The target was a DUF1798 family protein from Bacillales.

Target sequence: MLDKIYMETLTVQLLQFTEKADKIYESVREEGKERDFYREVKPFVDEVDAVLKLWTPNMREWMKAEEFTHLFPQQIEQTANNLADVVVQAFFPKTSYKRFKSHIQSVRFILQNVLTEIQHKL

Starting minibinder sequence: MPEEERRTETFTKRELKALLKALSGARIDIYRDEDGNIVSFFAFFKKDDLWIIFVADVDPDEETVDVEIYVAER

In silico complex, binder last:
Amino acid sequence: MLDKIYMETLTVQLLQFTEKADKIYESVREEGKERDFYREVKPFVDEVDAVLKLWTPNMREWMKAEEFTHLFPQQIEQTANNLADVVVQAFFPKTSYKRFKSHIQSVRFILQNVLTEIQHKL
Amino acid sequence: MPEEERRTETFTKRELKALLKALSGARIDIYRDEDGNIVSFFAFFKKDDLWIIFVADVDPDEETVDVEIYVAER
């Protein structure tokens, strides 16, 4: 039922999305230009949502079956929601810098911990 | 072809509070200063076949706030 390598792949993808969102935000703030909604915003947000729809329930079920030493289930749900929010927020220059960076750092921290624990279970 | 609409609407601080209360069922990210004044917010939700986004920087010293509103088809 659970494919640990598949979960590792999804977690790496989520980390890549997190870094991409961070770079998008820096670019949008620096340039002050809005990105094309249908060419850039929607496809990226939809891609992230699709991976989160796979990752979140599988992590929830895995944590019921096995012990994760440094993670709690509510951190998974919170991180998924935070990432879903920040990838949209990244495209809007009026998004608070301090708040955006705080959310990115929190998402990155949890996803890195998830990845480390997955890799120890391979 | 999908279309988006982008507009800016001006709200008084009282109207802003009413807007945020009306959006309480959406995912809203509100940033406040040390005194509890709203200084920024972002709201995103999907309703029917639409994506709806509200974004604002709020100056606590101003009587009004300009809220950017984006409406796009899903």

Nothing was measured in the lab: every structure and every outcome was a computed prediction.

For F42G, predicted binding was lower than for the starting binder, which remained the working design. The binder's Phe42, on strand 3, had rested against the target's Val88, Gln89 and Phe92. With glycine there, the complex could not be modelled reliably. Removing the ring probably left a hydrophobic patch uncovered, and glycine may also have loosened the strand.

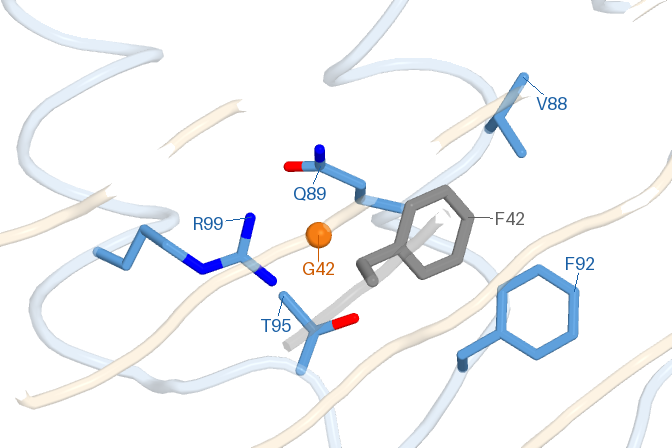
F42G, with the old side chain in gray, the new residue in orange, and target residues including Val88, Gln89 and Phe92 in blue. Only one of the repeated predictions is pictured each time, with dashes for its possible hydrogen bonds; the description keeps to bonds found in a majority of the models.

The D29W mutant was predicted to bind less tightly than the working design and was set aside. The binder's Asp29, on strand 2, had made a hydrogen bond to target Gln89 and a salt bridge to target Arg99. The mutant's placement was uncertain, but a bulky, uncharged ring was plausibly a poor replacement for a small acid at this polar site.

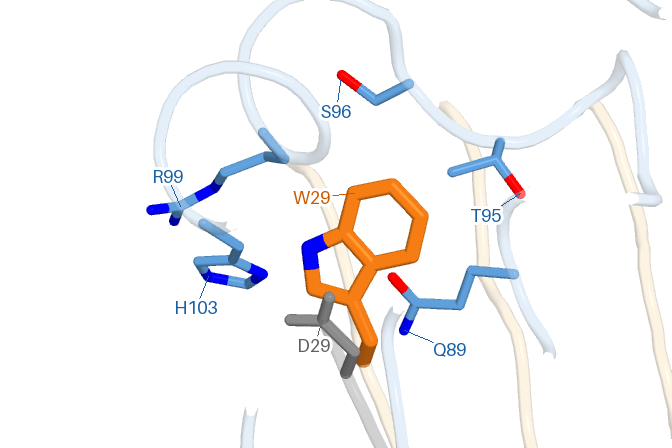
D29W beside target Gln89, Arg99 and His103.

The Y31D mutant was a keeper, with better predicted binding, and became the working design. On binder strand 2, Tyr31 had simply leaned on target Arg99, whereas aspartate kept that contact and added a hydrogen bond to target Ser96. Hydrogen bonds also appeared from binder Asp29 to target His103 and from the backbone of binder Ile30 to target Arg99. A short acid seemed to suit this basic stretch.

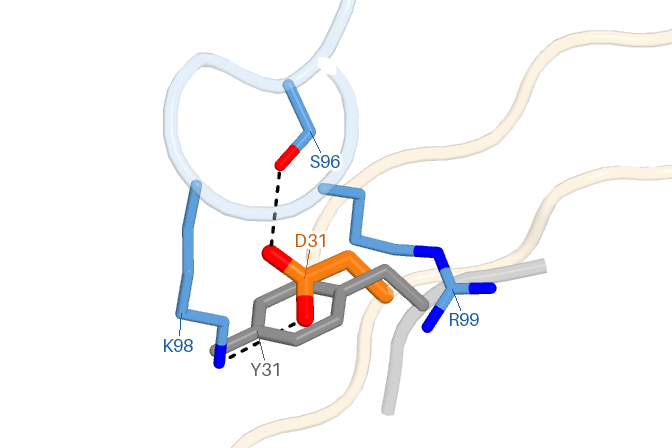
Y31D with target Ser96, Lys98 and Arg99.

For E3R, the computed result was a gain in binding, and the substitution was kept. In the working design, Glu3 on strand 1 had only grazed target Tyr38. Arg3 made a backbone hydrogen bond to it, while binder Ala72 lost its contact with the same tyrosine. A backbone bond needs no particular side chain, so the contacts did not explain why arginine helped.

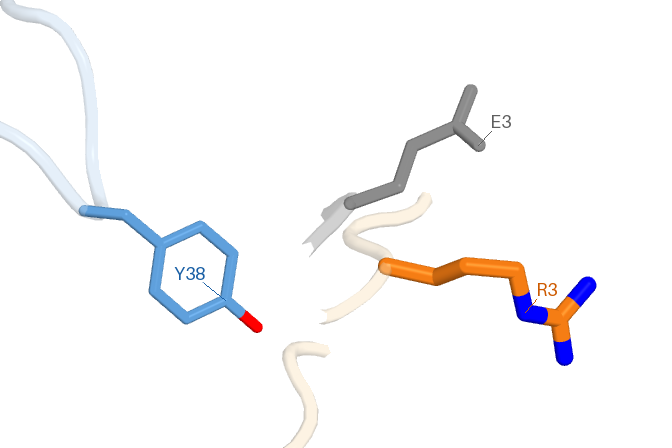
E3R next to target Tyr38.

For R27H/W51I, predicted binding was far lower, and both substitutions were discarded. Arg27, in a binder loop, had formed a salt bridge with target Asp85, and Trp51, on binder strand 4, had covered target Phe37, Lys42 and Val45. No dependable model of the new complex emerged. Histidine is mostly uncharged and isoleucine is much smaller than tryptophan, so either change could have done the damage.

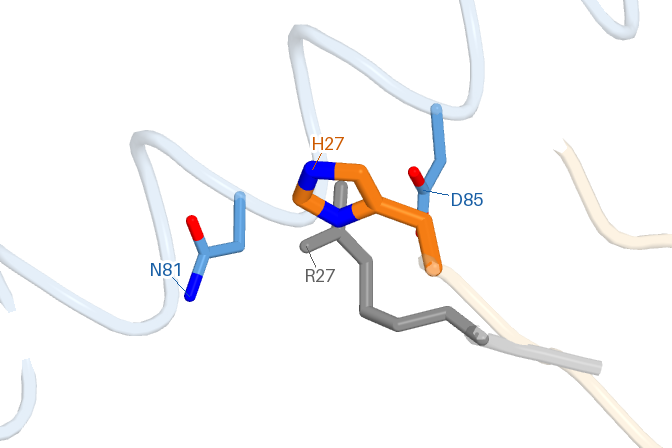
R27H near target Asn81 and Asp85.

The R3L/D31Y mutant was expected to bind far less tightly than the working design and was rejected. Binder Leu3 retained the backbone hydrogen bond to target Tyr38. Binder Tyr31 still touched target Arg99 but gave up the aspartate's hydrogen bond to target Ser96 and the salt bridge it had by then formed with target Lys98. Both earlier gains had been removed at once, so both positions may have contributed.

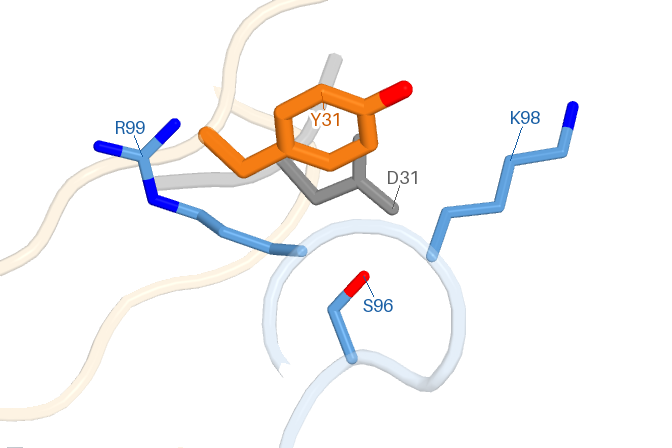
D31Y alongside target Ser96, Lys98 and Arg99.

The R27Y mutant was one to drop, with much worse predicted binding. Here binder Arg27 was replaced on its own, by a neutral ring that could not reproduce its salt bridge to target Asp85. The modelled complex was too uncertain to show new contacts, but the result suggested that this loop position needed a positive charge.

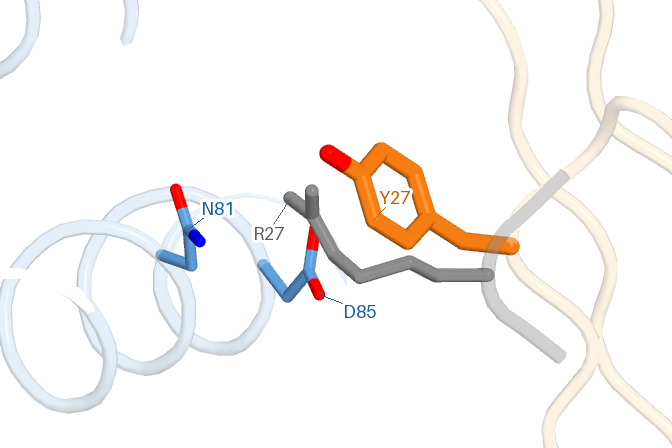
R27Y with target Asn81 and Asp85.

A72S gave a large loss in computed binding relative to the working design and was not kept. Ala72, on binder strand 5, had sat against target Phe37, and the serine mutant could not be placed on the target with confidence. Serine adds only a hydroxyl, but burying one without a hydrogen-bond partner is costly, which may explain why so small a change mattered so much.

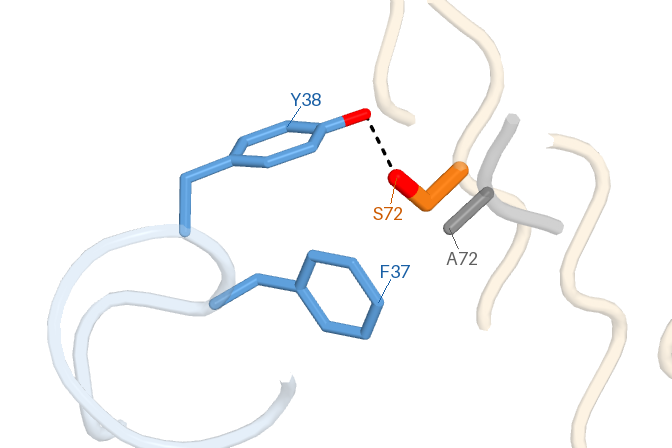
A72S beside target Phe37 and Tyr38.

For S40A/D57E, predicted binding was higher, and both substitutions entered the working design. Binder position 40, on strand 3, only brushed target Ser96 before and after, and position 57, on strand 4, stayed against target Lys94. The longer glutamate might have reached the lysine's charge more comfortably, but the unchanged contacts gave neither substitution a clear claim to the gain.

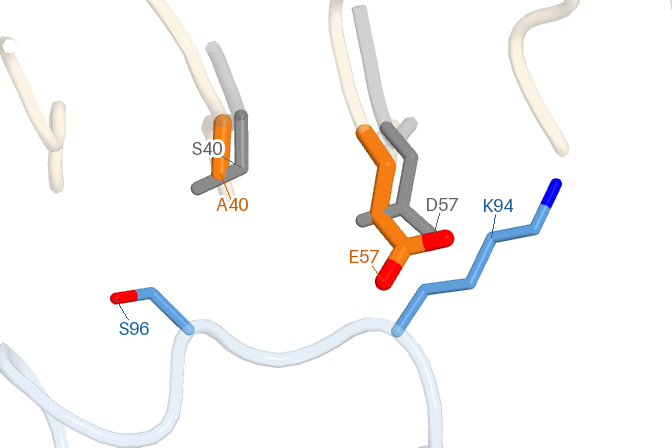
S40A and D57E with target Ser96 and Lys94.

The I28L/L50E mutant was predicted to bind less tightly than the working design and was left behind. Neither binder position, 28 in a loop or 50 on strand 4, made a consistent contact with the target before or after. Any cause was presumably indirect, such as a change in how the binder's own fold supported the neighboring Arg27, Asp29 or Trp51.

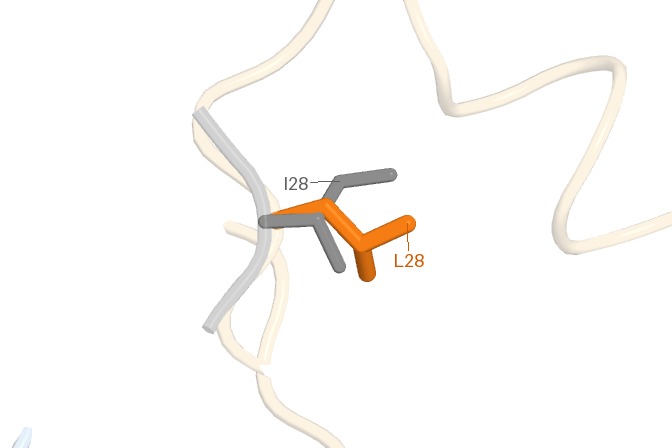
I28L, with no target residue near enough to be drawn.

The R6K/V55A mutant was dropped, as its modelled binding was far worse. On binder strand 1, lysine preserved Arg6's salt bridge to target Glu34 but not its close packing. On strand 4, alanine no longer reached target Lys94 as Val55 had. Binder Arg32 also lost a backbone hydrogen bond to target Lys98, although binder Phe42 gained a contact with target Thr95. Thinner packing was a plausible cause, with the share of each substitution unknown.

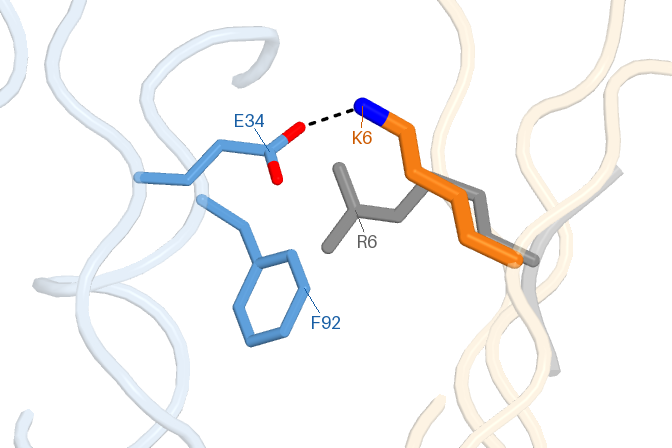
R6K with target Glu34 and Phe92.

For E68D, the result was a predicted gain in binding, and the substitution was carried forward. Either acid at this position on binder strand 5 formed a salt bridge with target Lys94 while lying close to the like charge of target Glu34. The shorter aspartate may have balanced attraction and repulsion better. The contacts did not show this, however: the only change was that binder Arg6 stopped packing against target Glu34.

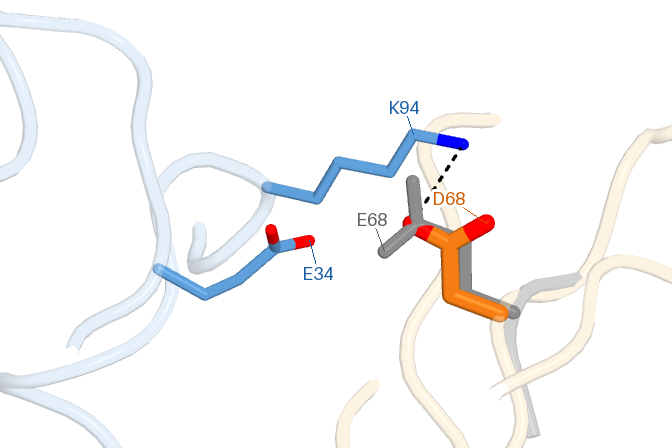
E68D near target Glu34 and Lys94.

For E4A/R32L, predicted binding held about steady, and the working design was unchanged. Binder Ala4, on strand 1, met target Phe37 as glutamate had, and Leu32, on strand 2, kept the backbone hydrogen bond to target Lys98. Binder Arg6 regained its packing with target Glu34, while binder Arg27 lost touch with target Asn81. Neither replaced side chain appeared essential, though opposing effects could have cancelled.

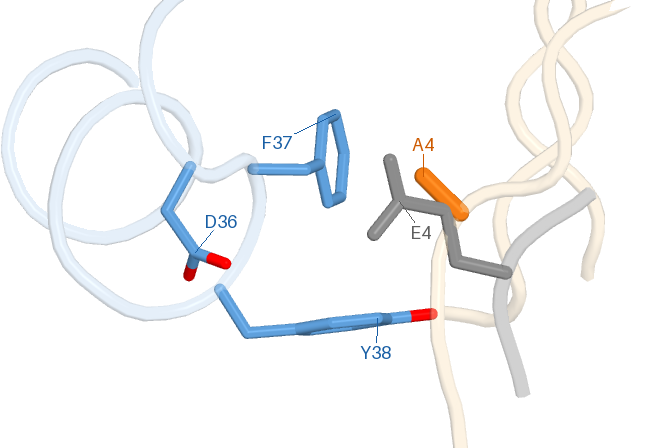
E4A beside target Asp36, Phe37 and Tyr38.

The D31E/R74Q mutant was expected to bind about as tightly as the working design and was not adopted. Binder Glu31 kept the hydrogen bond to target Ser96 and lay against target Lys98 and Arg99, but the salt bridge to Lys98 disappeared, as did the backbone hydrogen bonds from binder Ile30 and Arg32. The binder's terminal residue 74 made only glancing contacts in either form. Position 31 seemed to tolerate either acid, despite the lost bonds.

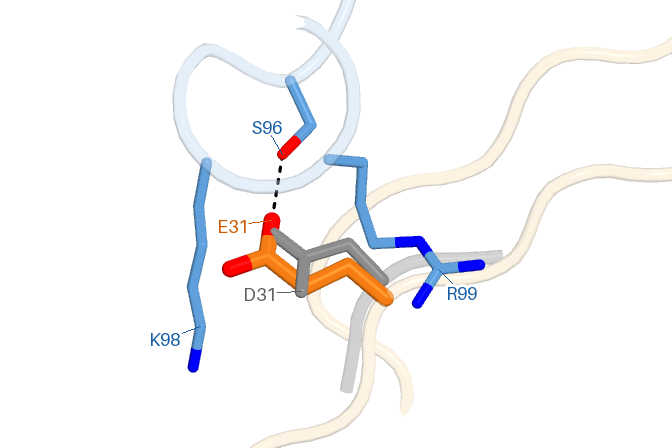
D31E with target Ser96, Lys98 and Arg99.

The D68E/A72G mutant was discarded for much weaker predicted binding. Binder Glu68 made the same contacts as the aspartate, while Gly72 only skimmed target Phe37 and Tyr38, where alanine had packed against Phe37. New contacts from binder Arg6 to target Glu34 and from binder Arg27 to target Asn82 did not compensate. Together with A72S, this suggested that alanine's methyl group mattered, although reversing E68D probably cost something too.

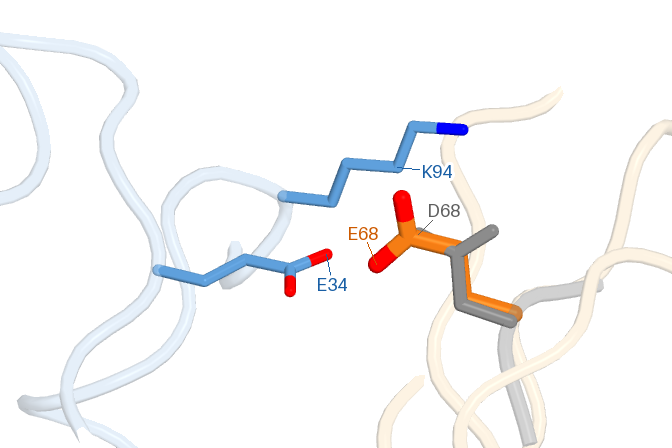
D68E alongside target Glu34 and Lys94.

E4M/F42H produced a loss in computed binding, so the working design stood. Binder Met4 still lay against target Phe37. His42, however, touched only target Gln89, giving up the phenylalanine's contacts with target Val88 and Phe92. As with F42G, this pointed to a need for a large nonpolar side chain at binder position 42, though an effect of the methionine could not be excluded.

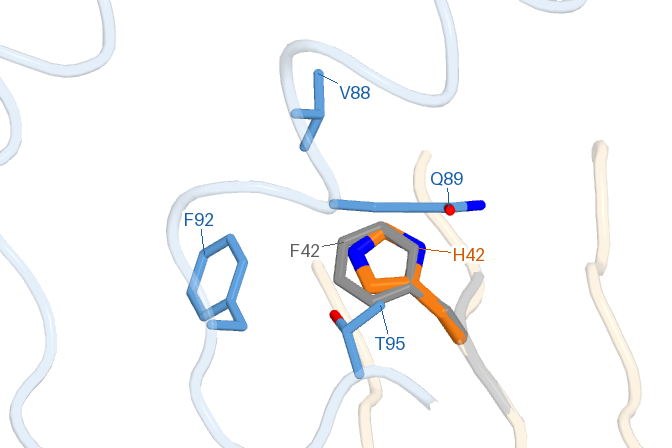
F42H with target Val88, Gln89, Phe92 and Thr95.

For E4A/Y70L, predicted binding was higher, and both substitutions were kept. Tyr70, on binder strand 5, had touched target Glu34 and Phe92 and hydrogen-bonded to the glutamate. Leucine instead contacted two target rings, Phe37 and Phe92, while binder Ala4 stayed against Phe37. Elsewhere, binder Arg6 and Val55 gained packing with target Glu34 and Phe92, respectively, and binder Asp66 gained a backbone hydrogen bond to target Lys94. Since E4A had appeared in a neutral pair, the leucine's hydrophobic fit was the likelier cause, but it was never tested alone.

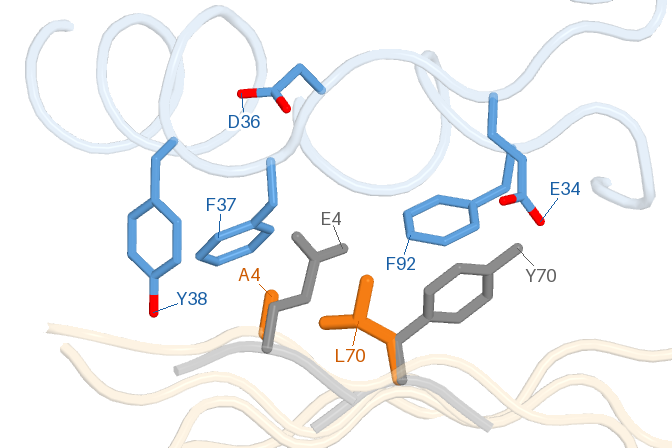
E4A and Y70L among target Glu34, Phe37, Tyr38 and Phe92.

The I53V/V55T/R74N mutant was predicted to bind more tightly than the working design and replaced it. On binder strand 4, Val53 kept isoleucine's contact with target Phe92, and Thr55 kept valine's contact with that ring while losing the one with target Lys94. Binder Asn74, like the arginine before it, scarcely reached target Lys42. Valine and threonine are both beta-branched and well suited to strands, but the contacts neither explained the gain nor singled out a substitution.

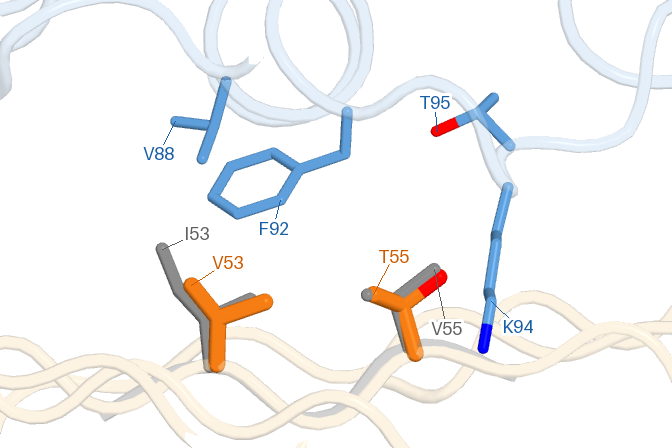
I53V and V55T with target Val88, Phe92, Lys94 and Thr95.

That mutant was the best design overall. It carried E3R/E4A/Y31D/S40A/I53V/V55T/D57E/E68D/Y70L/R74N, had a confidently modelled interface, and was predicted to bind far better than the starting binder.

Final sequence: MPRAERRTETFTKRELKALLKALSGARIDIDRDEDGNIVAFFAFFKKDDLWIVFTAEVDPDEETVDVDILVAEN

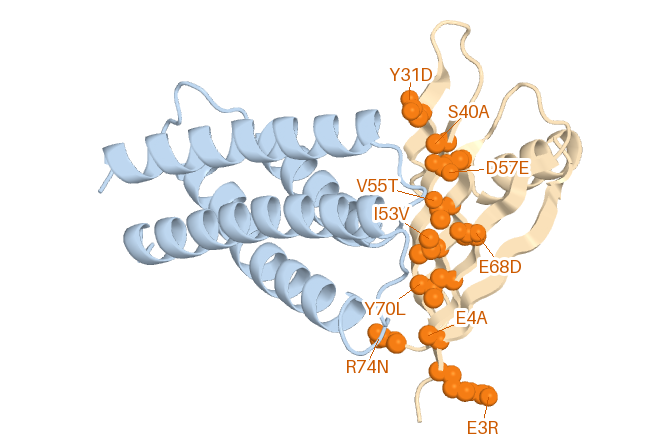
The whole final complex, with the target in pale blue, the binder in pale orange, and side chains that differ from the start as orange spheres.

Taken together, the predictions favored a binder that laid nonpolar side chains over the target's Phe37, Val45, Val88 and Phe92. On the binder, that meant aromatic rings at Phe42, Phe44 and Trp51, leucine at 70, beta-branched residues at 53 and 55, and alanine at 72. The evidence was most direct for positions 42 and 72, since Phe44 was never varied and the others changed only in combination.

Around that patch, the predictions favored complementary charges. Binder Arg27 paired with target Asp85, and binder Arg6 with target Glu34. Acids at binder positions 29 and 31 served the target's Gln89, Ser96, Lys98, Arg99 and His103, while binder Glu57 and Asp68 faced target Lys94. Arginine was preferred to glutamate at binder position 3, although its hydrogen bond to target Tyr38 came from the backbone.

The changes to avoid, by the same predictions, were removing the nonpolar ring at binder position 42, making position 72 polar, replacing Arg27 with a neutral ring, and putting bulky aromatics in place of the acids at 29 or 31. Trimming the binder's Trp51 to isoleucine, position 55 to alanine or Ala72 to glycine also looked risky, though each was seen only alongside another substitution.